The target is [ribosomal protein bS18]-alanine N-acetyltransferase from Streptococcus.

Target sequence: MTTSNGSRLTAELVFDILNQVYETSPWSMAQIEADMAREDTIYYGVADKDWVGFLALQELAGELEITQIAVLPAHQGQGHASRLMQFLDDRIEPIFLEVRASNAPAIALYQKHKFQKVGCRRAYYHNPIEDALLMMREGRKENE

Starting minibinder: MTVAELLEEFAEEYSKISVDNEEERKKAEEKYKQKLKENFGIEDGEAQFLVFLVKKAVYYAKGLLPPPRNL

In silico complex, binder last:
């Protein structure tokens, strides 16, 4: 994935975005590099001149998981997260994710893009302790 | 039998199925999804997510996925 001027989305850029979105990136630079290098992961980017957001996808045995989605704080509220979610429109596999129960903006975004709440894992997250909502977008048949 | 014991049974069965054998993978996935629903009254979407979580754990144990790092 490249910008219009030929830049590629790199692990360094993903790390920089995460450090701006969170006080401390949830993944180290080494973890991001390793994840991006896997044959069974896909990283989508969105740009406004430069990269401003990304979505990370893990493939697993005919199903998908969204592992991360983030947009730079200065670029939020401008439709970039929806543009990232639209990359999934071409996928037919069921897609799963886990999200903090208090993250109302993310939950609303996922519901707009056909994800449904399907369960809950009590005290799944730490620092602070919080429940996870389990959300899923149903799969479809090819040519539907 | 508990939900946990059923999921352990699924994990053991699923771990023996080749990654490339899509037909046998899907049979086991559907079998255990239905067992979760029938034996414990678990809703369809949640049962499907539980099956997915066991698949992740099996593939992590086989060295086919990195350790989970979700926060």
């Amino acid at each position: 994935m490249t910008t219009s001027n030929g830049s590629r989305l790199t692990a360094e850029l993903v790390f920089d975005i995460l450090n701006q979105v969170y006080e401390t990136s949830p993944w180290s630079m080494a973890q991001i590099e390793a994840d991006m290098a896997r044959e069974d992961t896909i990283y989508y980017g969105v740009a406004d001149k430069d990269w401003v957001g990304f979505l990370a996808l893990q493939e697993l045995a005919g199903e998908l998981e969204i592992t991360q989605i983030a947009v730079l704080p200065a670029h939020q509220g401008q439709g970039h997260a929806s543009r990232l979610m639209q990359f999934l429109d071409d996928r037919i596999e069921p897609i799963f994710l886990e999200v903090r129960a208090s993250n109302a903006p993310a939950i609303a975004l996922y519901q707009k893009h056909k994800f449904q709440k399907v369960g809950c894992r009590r005290a799944y997250y730490h620092n602070p302790i919080e429940d996870a909502l389990l959300m899923m977008r149903e799969g479809r048949k090819e040519n539907e | 039998m508990t939900v946990a014991e059923l999921l352990e049974e699924f994990a053991e069965e699923y771990s023996k199925i080749s990654v490339d054998n899509e037909e046998e993978r899907k049979k086991a996935e559907e079998k255990y999804k239905q067992k979760l629903k029938e034996n414990f009254g678990i809703e369809d979407g949640e049962a499907q997510f539980l099956v997915f979580l066991v698949k992740k754990a099996v593939y992590y144990a086989k060295g086919l996925l990195p350790p989970p790092r979700n926060l």

All structures and binding outcomes here are computational predictions, not measurements.

## Design 1

What does Arg25→Glu + Phe52→Arg do to the starting binder?

Result: It is predicted to bind much more weakly, and no reliable complex emerges. The binder's Phe52 lay against target Leu60, Glu63, Glu65 and Phe96, packing that arginine may not reproduce. The charge reversal beside target Ala61, at position 25, could also contribute.

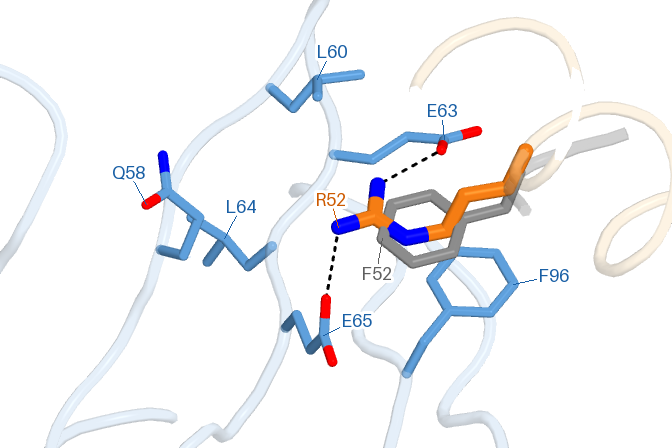
Phe52→Arg, old side chain gray and new orange, with target Leu60, Glu63, Glu65 and Phe96 in blue. Here and below, any dashes link polar atoms that lie close in one sampled model; the text goes by what most predictions agree on, which may be fewer bonds.

## Design 2

How does Arg25→Ala + Phe52→Ile + Leu64→Phe fare?

Result: Predicted binding is much weaker. The binder shifts, and its Ile52 meets target Phe96 and Leu134 but leaves Leu60, Glu63 and Glu65. New packing by binder Phe64 apparently cannot compensate.

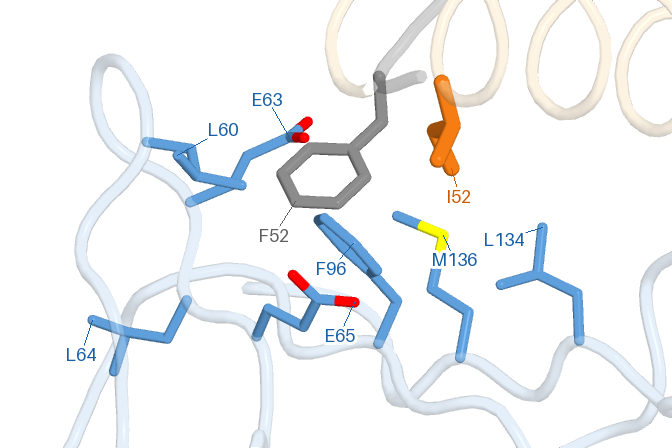
Phe52→Ile near target Leu60, Phe96 and Leu134.

## Design 3

What follows from Ala57→Glu + Tyr60→Arg in helix 3?

Result: The design is predicted to bind more tightly and becomes the parent sequence. Neither position steadily touches the target, so the reason is unclear. Elsewhere, binder Tyr59 gains target Leu60, while binder Leu71 loses target Pro26.

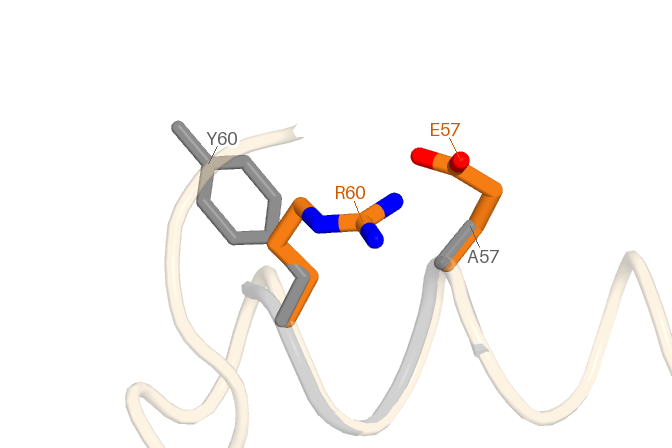
Ala57→Glu + Tyr60→Arg, with no target residue nearby.

## Design 4

What about Gly45→Phe + Phe49→Arg in the same helix?

Result: This variant is predicted to bind far more weakly and cannot be placed with confidence. The binder's Phe49 occupied a hydrophobic patch including target Phe96, Val118 and Leu134. Burying a charge there is probably costly, and a ring at position 45 may add crowding.

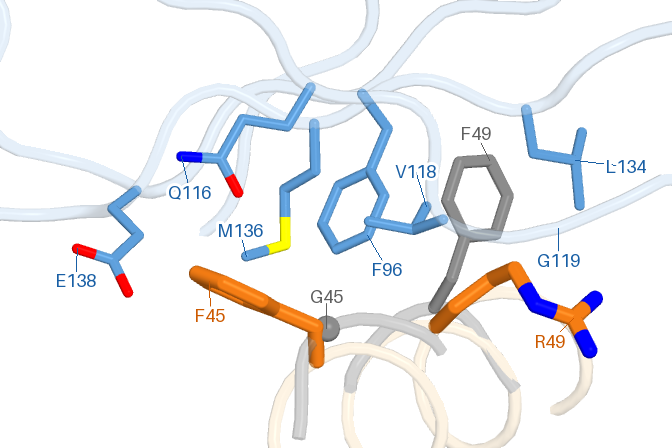
Gly45→Phe + Phe49→Arg by target Phe96, Val118 and Leu134.

## Design 5

How does Glu46→Tyr + Leu71→His compare?

Result: Tighter binding is predicted, and both edits join the parent sequence. Where glutamate only grazed the surface, binder Tyr46 rests on target Val118, Gly119 and Leu134. The binder's terminal leucine simply leaned on target Tyr124, whereas His71 hydrogen-bonds to it, also packs against Tyr125 and pairs backbones with His126. Either edit could be responsible.

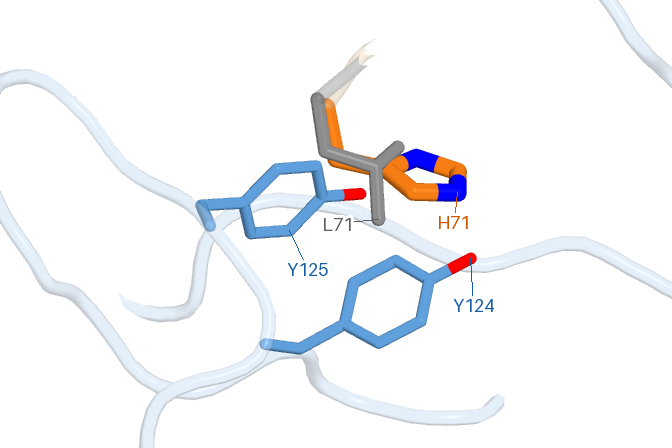
Leu71→His beside target Tyr124 and Tyr125.

## Design 6

Do the loop edits Ser18→Asp + Asp20→Ala + Asn70→Pro matter?

Result: Predicted binding is about the same, so the parent sequence stays. Positions 18 and 20 make no lasting contact, and binder Pro70 only brushes target Pro26 and Trp27.

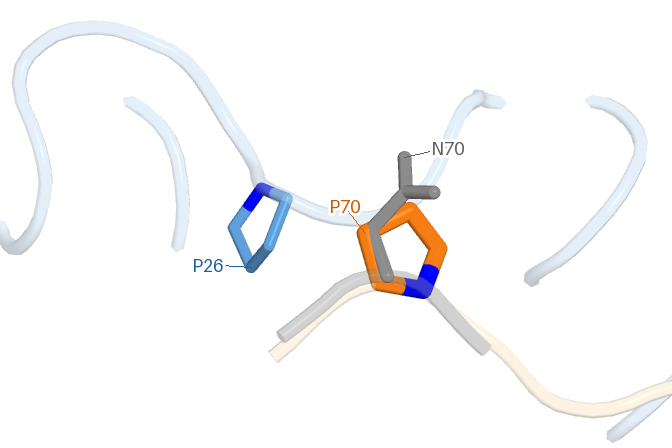
Asn70→Pro beside target Pro26.

## Design 7

What happens with Glu29→Asp + Phe49→Tyr + Lys56→Glu?

Result: The binder is predicted to bind much more weakly. Its Lys56 formed a salt bridge with target Glu65, which glutamate probably repels. Its Tyr49 hydrogen-bonds to target Glu98 but loses the packing against Leu97, Val118 and Met135.

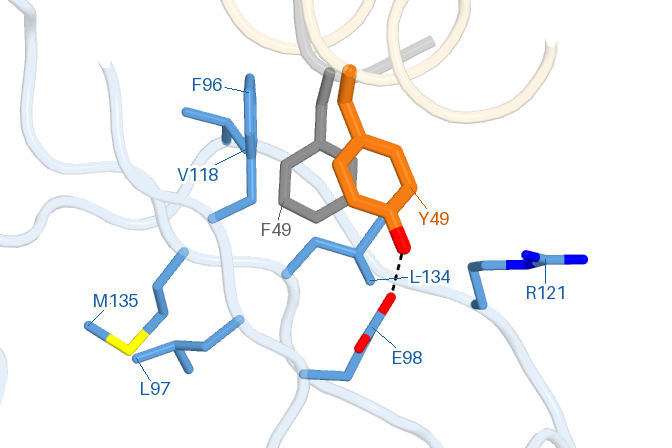
Phe49→Tyr among target Phe96, Glu98 and Leu134.

## Design 8

Where does Phe52→Tyr + Lys55→Glu + Leu64→His lead?

Result: Far weaker binding is predicted, with no dependable arrangement of the pair. The binder's Lys55 made a salt bridge to target Glu63 and a hydrogen bond to the backbone of Ala61. Glutamate likely forfeits both, though the other edits may share the blame.

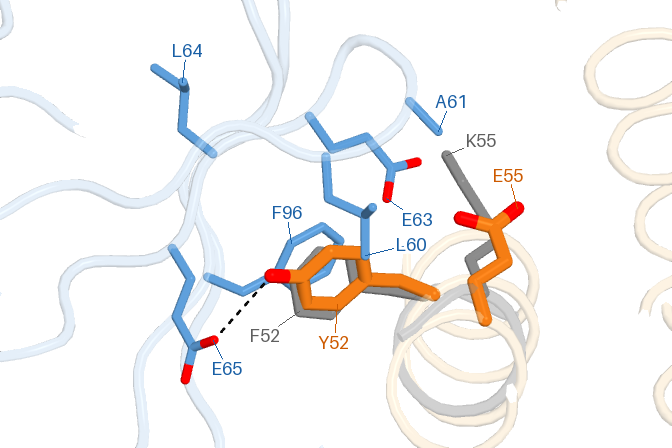
Phe52→Tyr + Lys55→Glu near target Ala61, Glu63 and Phe96.

## Design 9

What is the effect of Arg25→Phe + Phe52→Ile?

Result: This design is predicted to bind much more weakly. Position 25 loses its hydrogen bond to the backbone of target Ala61. Binder Ile52 keeps target Glu63 and Phe96 but loses Glu65, suggesting that a branched chain covers this surface less well than a ring.

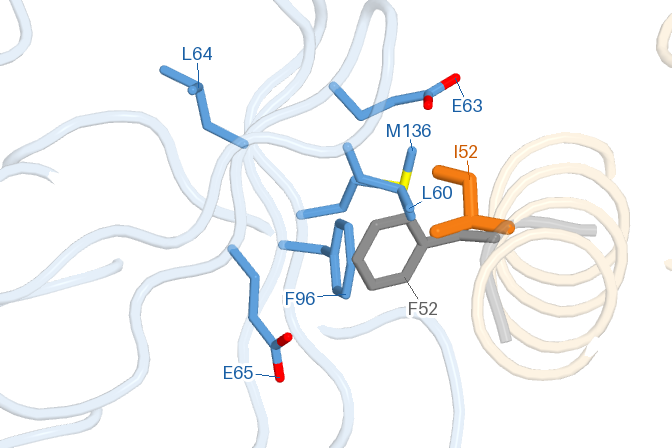
Phe52→Ile facing target Glu63, Glu65 and Phe96.

## Design 10

Does Glu38→Asp + Asp44→Ser + Pro68→Ala change anything?

Result: The variant is predicted to bind more tightly and takes over as the parent sequence. None of these positions holds a steady contact before or after, so the contacts leave the gain unexplained.

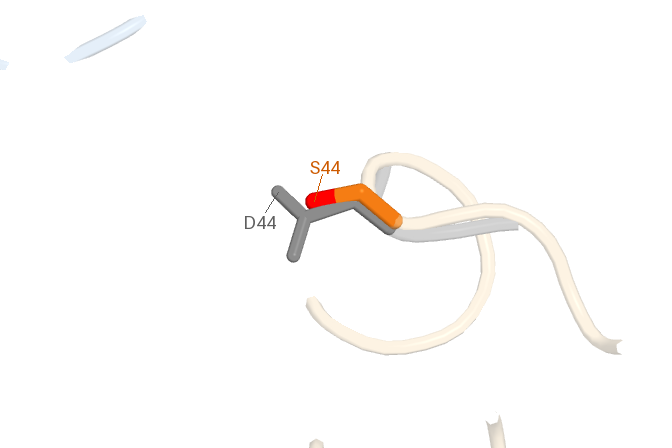
Asp44→Ser, with no target residue in range.

## Design 11

How about Asp20→Ala + Asn21→Asp + Glu23→Val?

Result: Predicted binding is essentially unchanged, and the edits are dropped. Old and new residues alike sit around the start of helix 2 without consistently reaching the target.

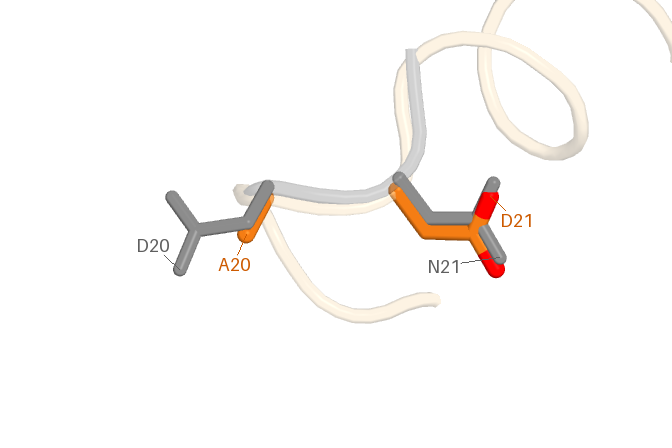
Asp20→Ala + Asn21→Asp, with no target residue close by.

## Design 12

What comes of Tyr46→Glu + Phe49→Met + Pro66→Val?

Result: The design is predicted to bind far more weakly. Restoring glutamate removes the tyrosine's packing, and binder Met49 misses target Leu97, Glu98 and Met135. Losing both rings plausibly outweighs the contact binder Val66 makes with target Asp35.

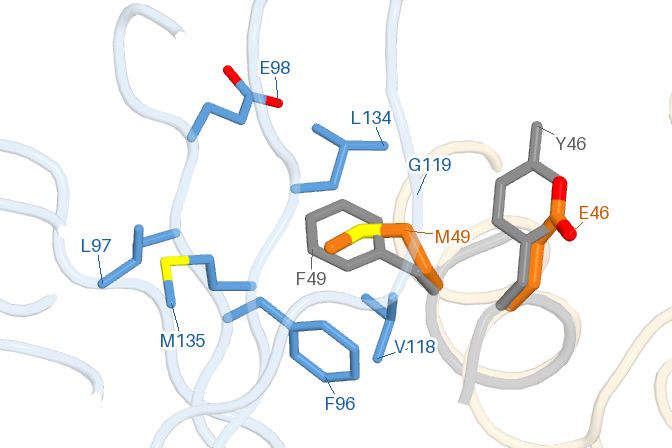
Tyr46→Glu + Phe49→Met by target Phe96, Val118 and Leu134.

## Design 13

Does Asn21→Asp + Ala28→Val make a difference?

Result: It is predicted to bind about as tightly as the parent sequence, which is retained. Neither the loop position nor the one in helix 2 gains or loses a stable contact.

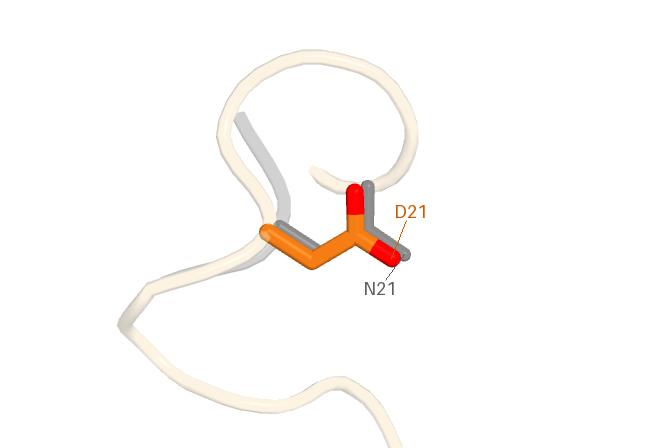
Asn21→Asp, with no neighbouring target residue.

## Design 14

How does the binder respond to Gln48→Asn + Tyr59→Leu?

Result: It is predicted to bind much more weakly. Its smaller Leu59 keeps target Leu60 but loses Ala61, and its Lys56 stops packing against target Glu65. Other contacts appear, including binder Asn48 with target Phe96, so the explanation is only partial.

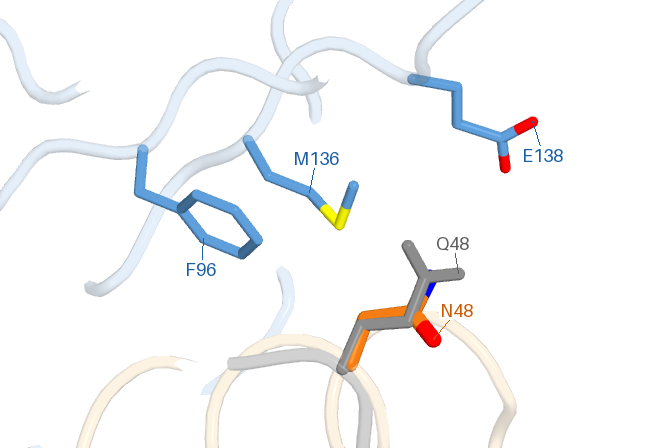
Gln48→Asn near target Phe96, Met136 and Glu138.

## Design 15

What does Phe49→Ile + Leu53→His + Arg69→Asp do?

Result: Predicted binding is far weaker, and the binder's placement is uncertain. The original residues lay against the target's hydrophobic patch, Arg121 and Trp27, respectively. Replacing a ring, adding polarity and reversing a charge could each disturb that packing.

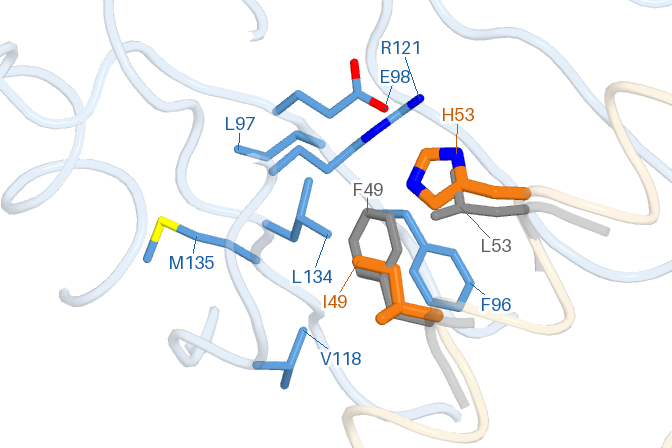
Phe49→Ile + Leu53→His among target Phe96, Arg121 and Leu134.

## Design 16

How does Phe49→Trp + Arg69→Pro turn out?

Result: This binder is predicted to bind much more weakly. Its Pro69 still meets target Trp27, but its Trp49 loses target Leu97, Glu98 and Met135. The larger ring seems to fit the patch less well.

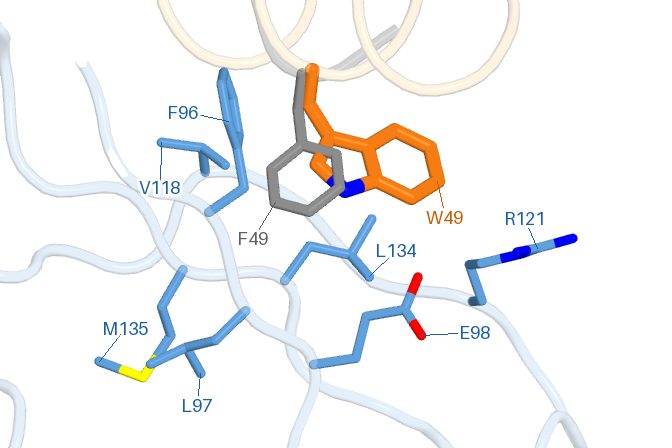
Phe49→Trp with target Phe96, Leu97, Val118 and Met135.

## Design 17

What happens after Tyr46→Ala + Gln48→Trp?

Result: Much weaker binding is predicted, without a trustworthy model of the complex. Alanine is probably too short to replace the tyrosine's packing, and tryptophan may be too bulky where glutamine touched target Met136.

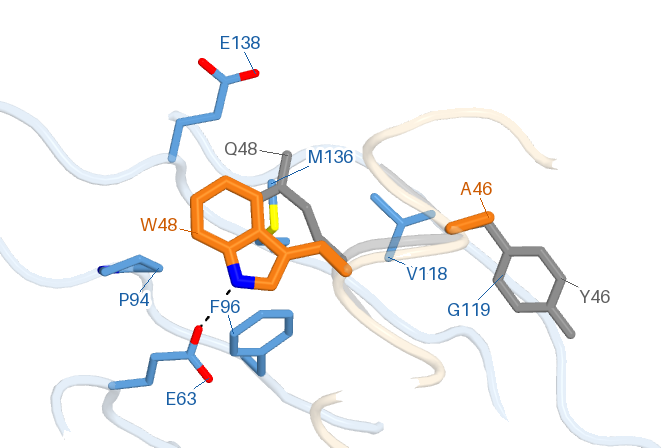
Tyr46→Ala + Gln48→Trp near target Phe96, Val118 and Met136.

## Design 18

What does Arg25→Ile + Lys55→Trp bring?

Result: The variant is predicted to bind far more weakly, and its position on the target is unresolved. Both edits remove positive charge near target Ala61, and tryptophan cannot form the lysine's salt bridge with target Glu63, a likely cost.

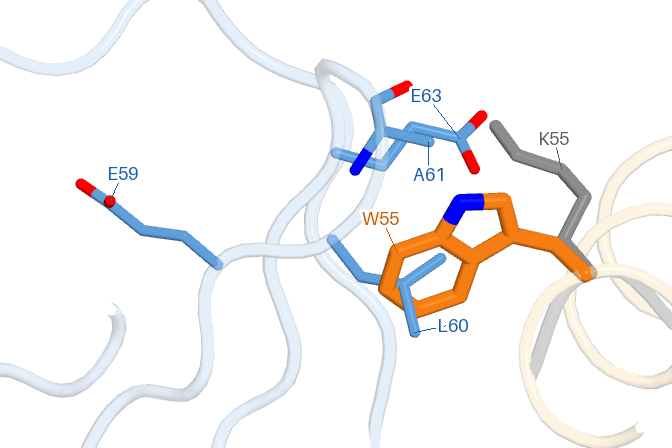
Lys55→Trp, overlaid on the parent sequence's pose, near target Leu60, Ala61 and Glu63.

## What the predictions favor

Design 10 is the best overall and is predicted to bind much more tightly than the start. It carries Glu38→Asp + Asp44→Ser + Glu46→Tyr + Ala57→Glu + Tyr60→Arg + Pro68→Ala + Leu71→His.

Final sequence: MTVAELLEEFAEEYSKISVDNEEERKKAEEKYKQKLKDNFGIESGYAQFLVFLVKKEVYRAKGLLPPARNH

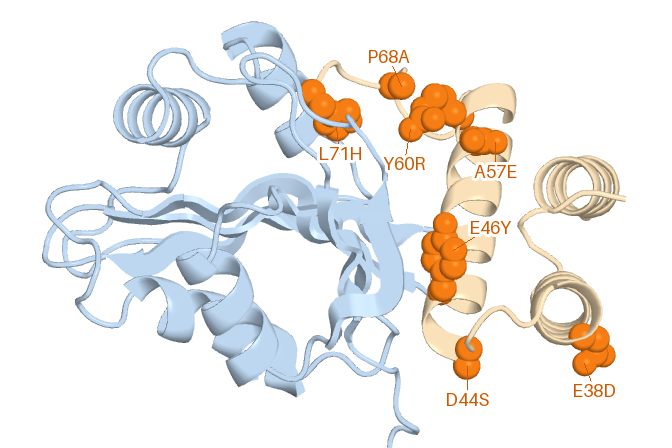
The final complex, target pale blue and binder pale orange, with side chains that differ from the start as orange spheres.

Helix 3 carries most of the modelled interface. The predictions favor binder Tyr46 and Phe49 on the hydrophobic patch around target Val118 and Leu134, binder Phe52 against target Phe96, and binder Tyr59 over target Leu60 and Ala61. Alongside these rings, the binder's positive Lys55 and Lys56 pair with target Glu63 and Glu65. At the tail, binder His71 offers hydrogen bonds to target Tyr124 and His126.

Because edits always came in groups, each preference is an inference, and some gains have no evident cause at the interface. Still, the predictions argue against replacing the binder's Phe49 or Phe52, even with other aromatics, removing its rings at 46 or 59, or giving up its positive charge at 25, 55 or 56.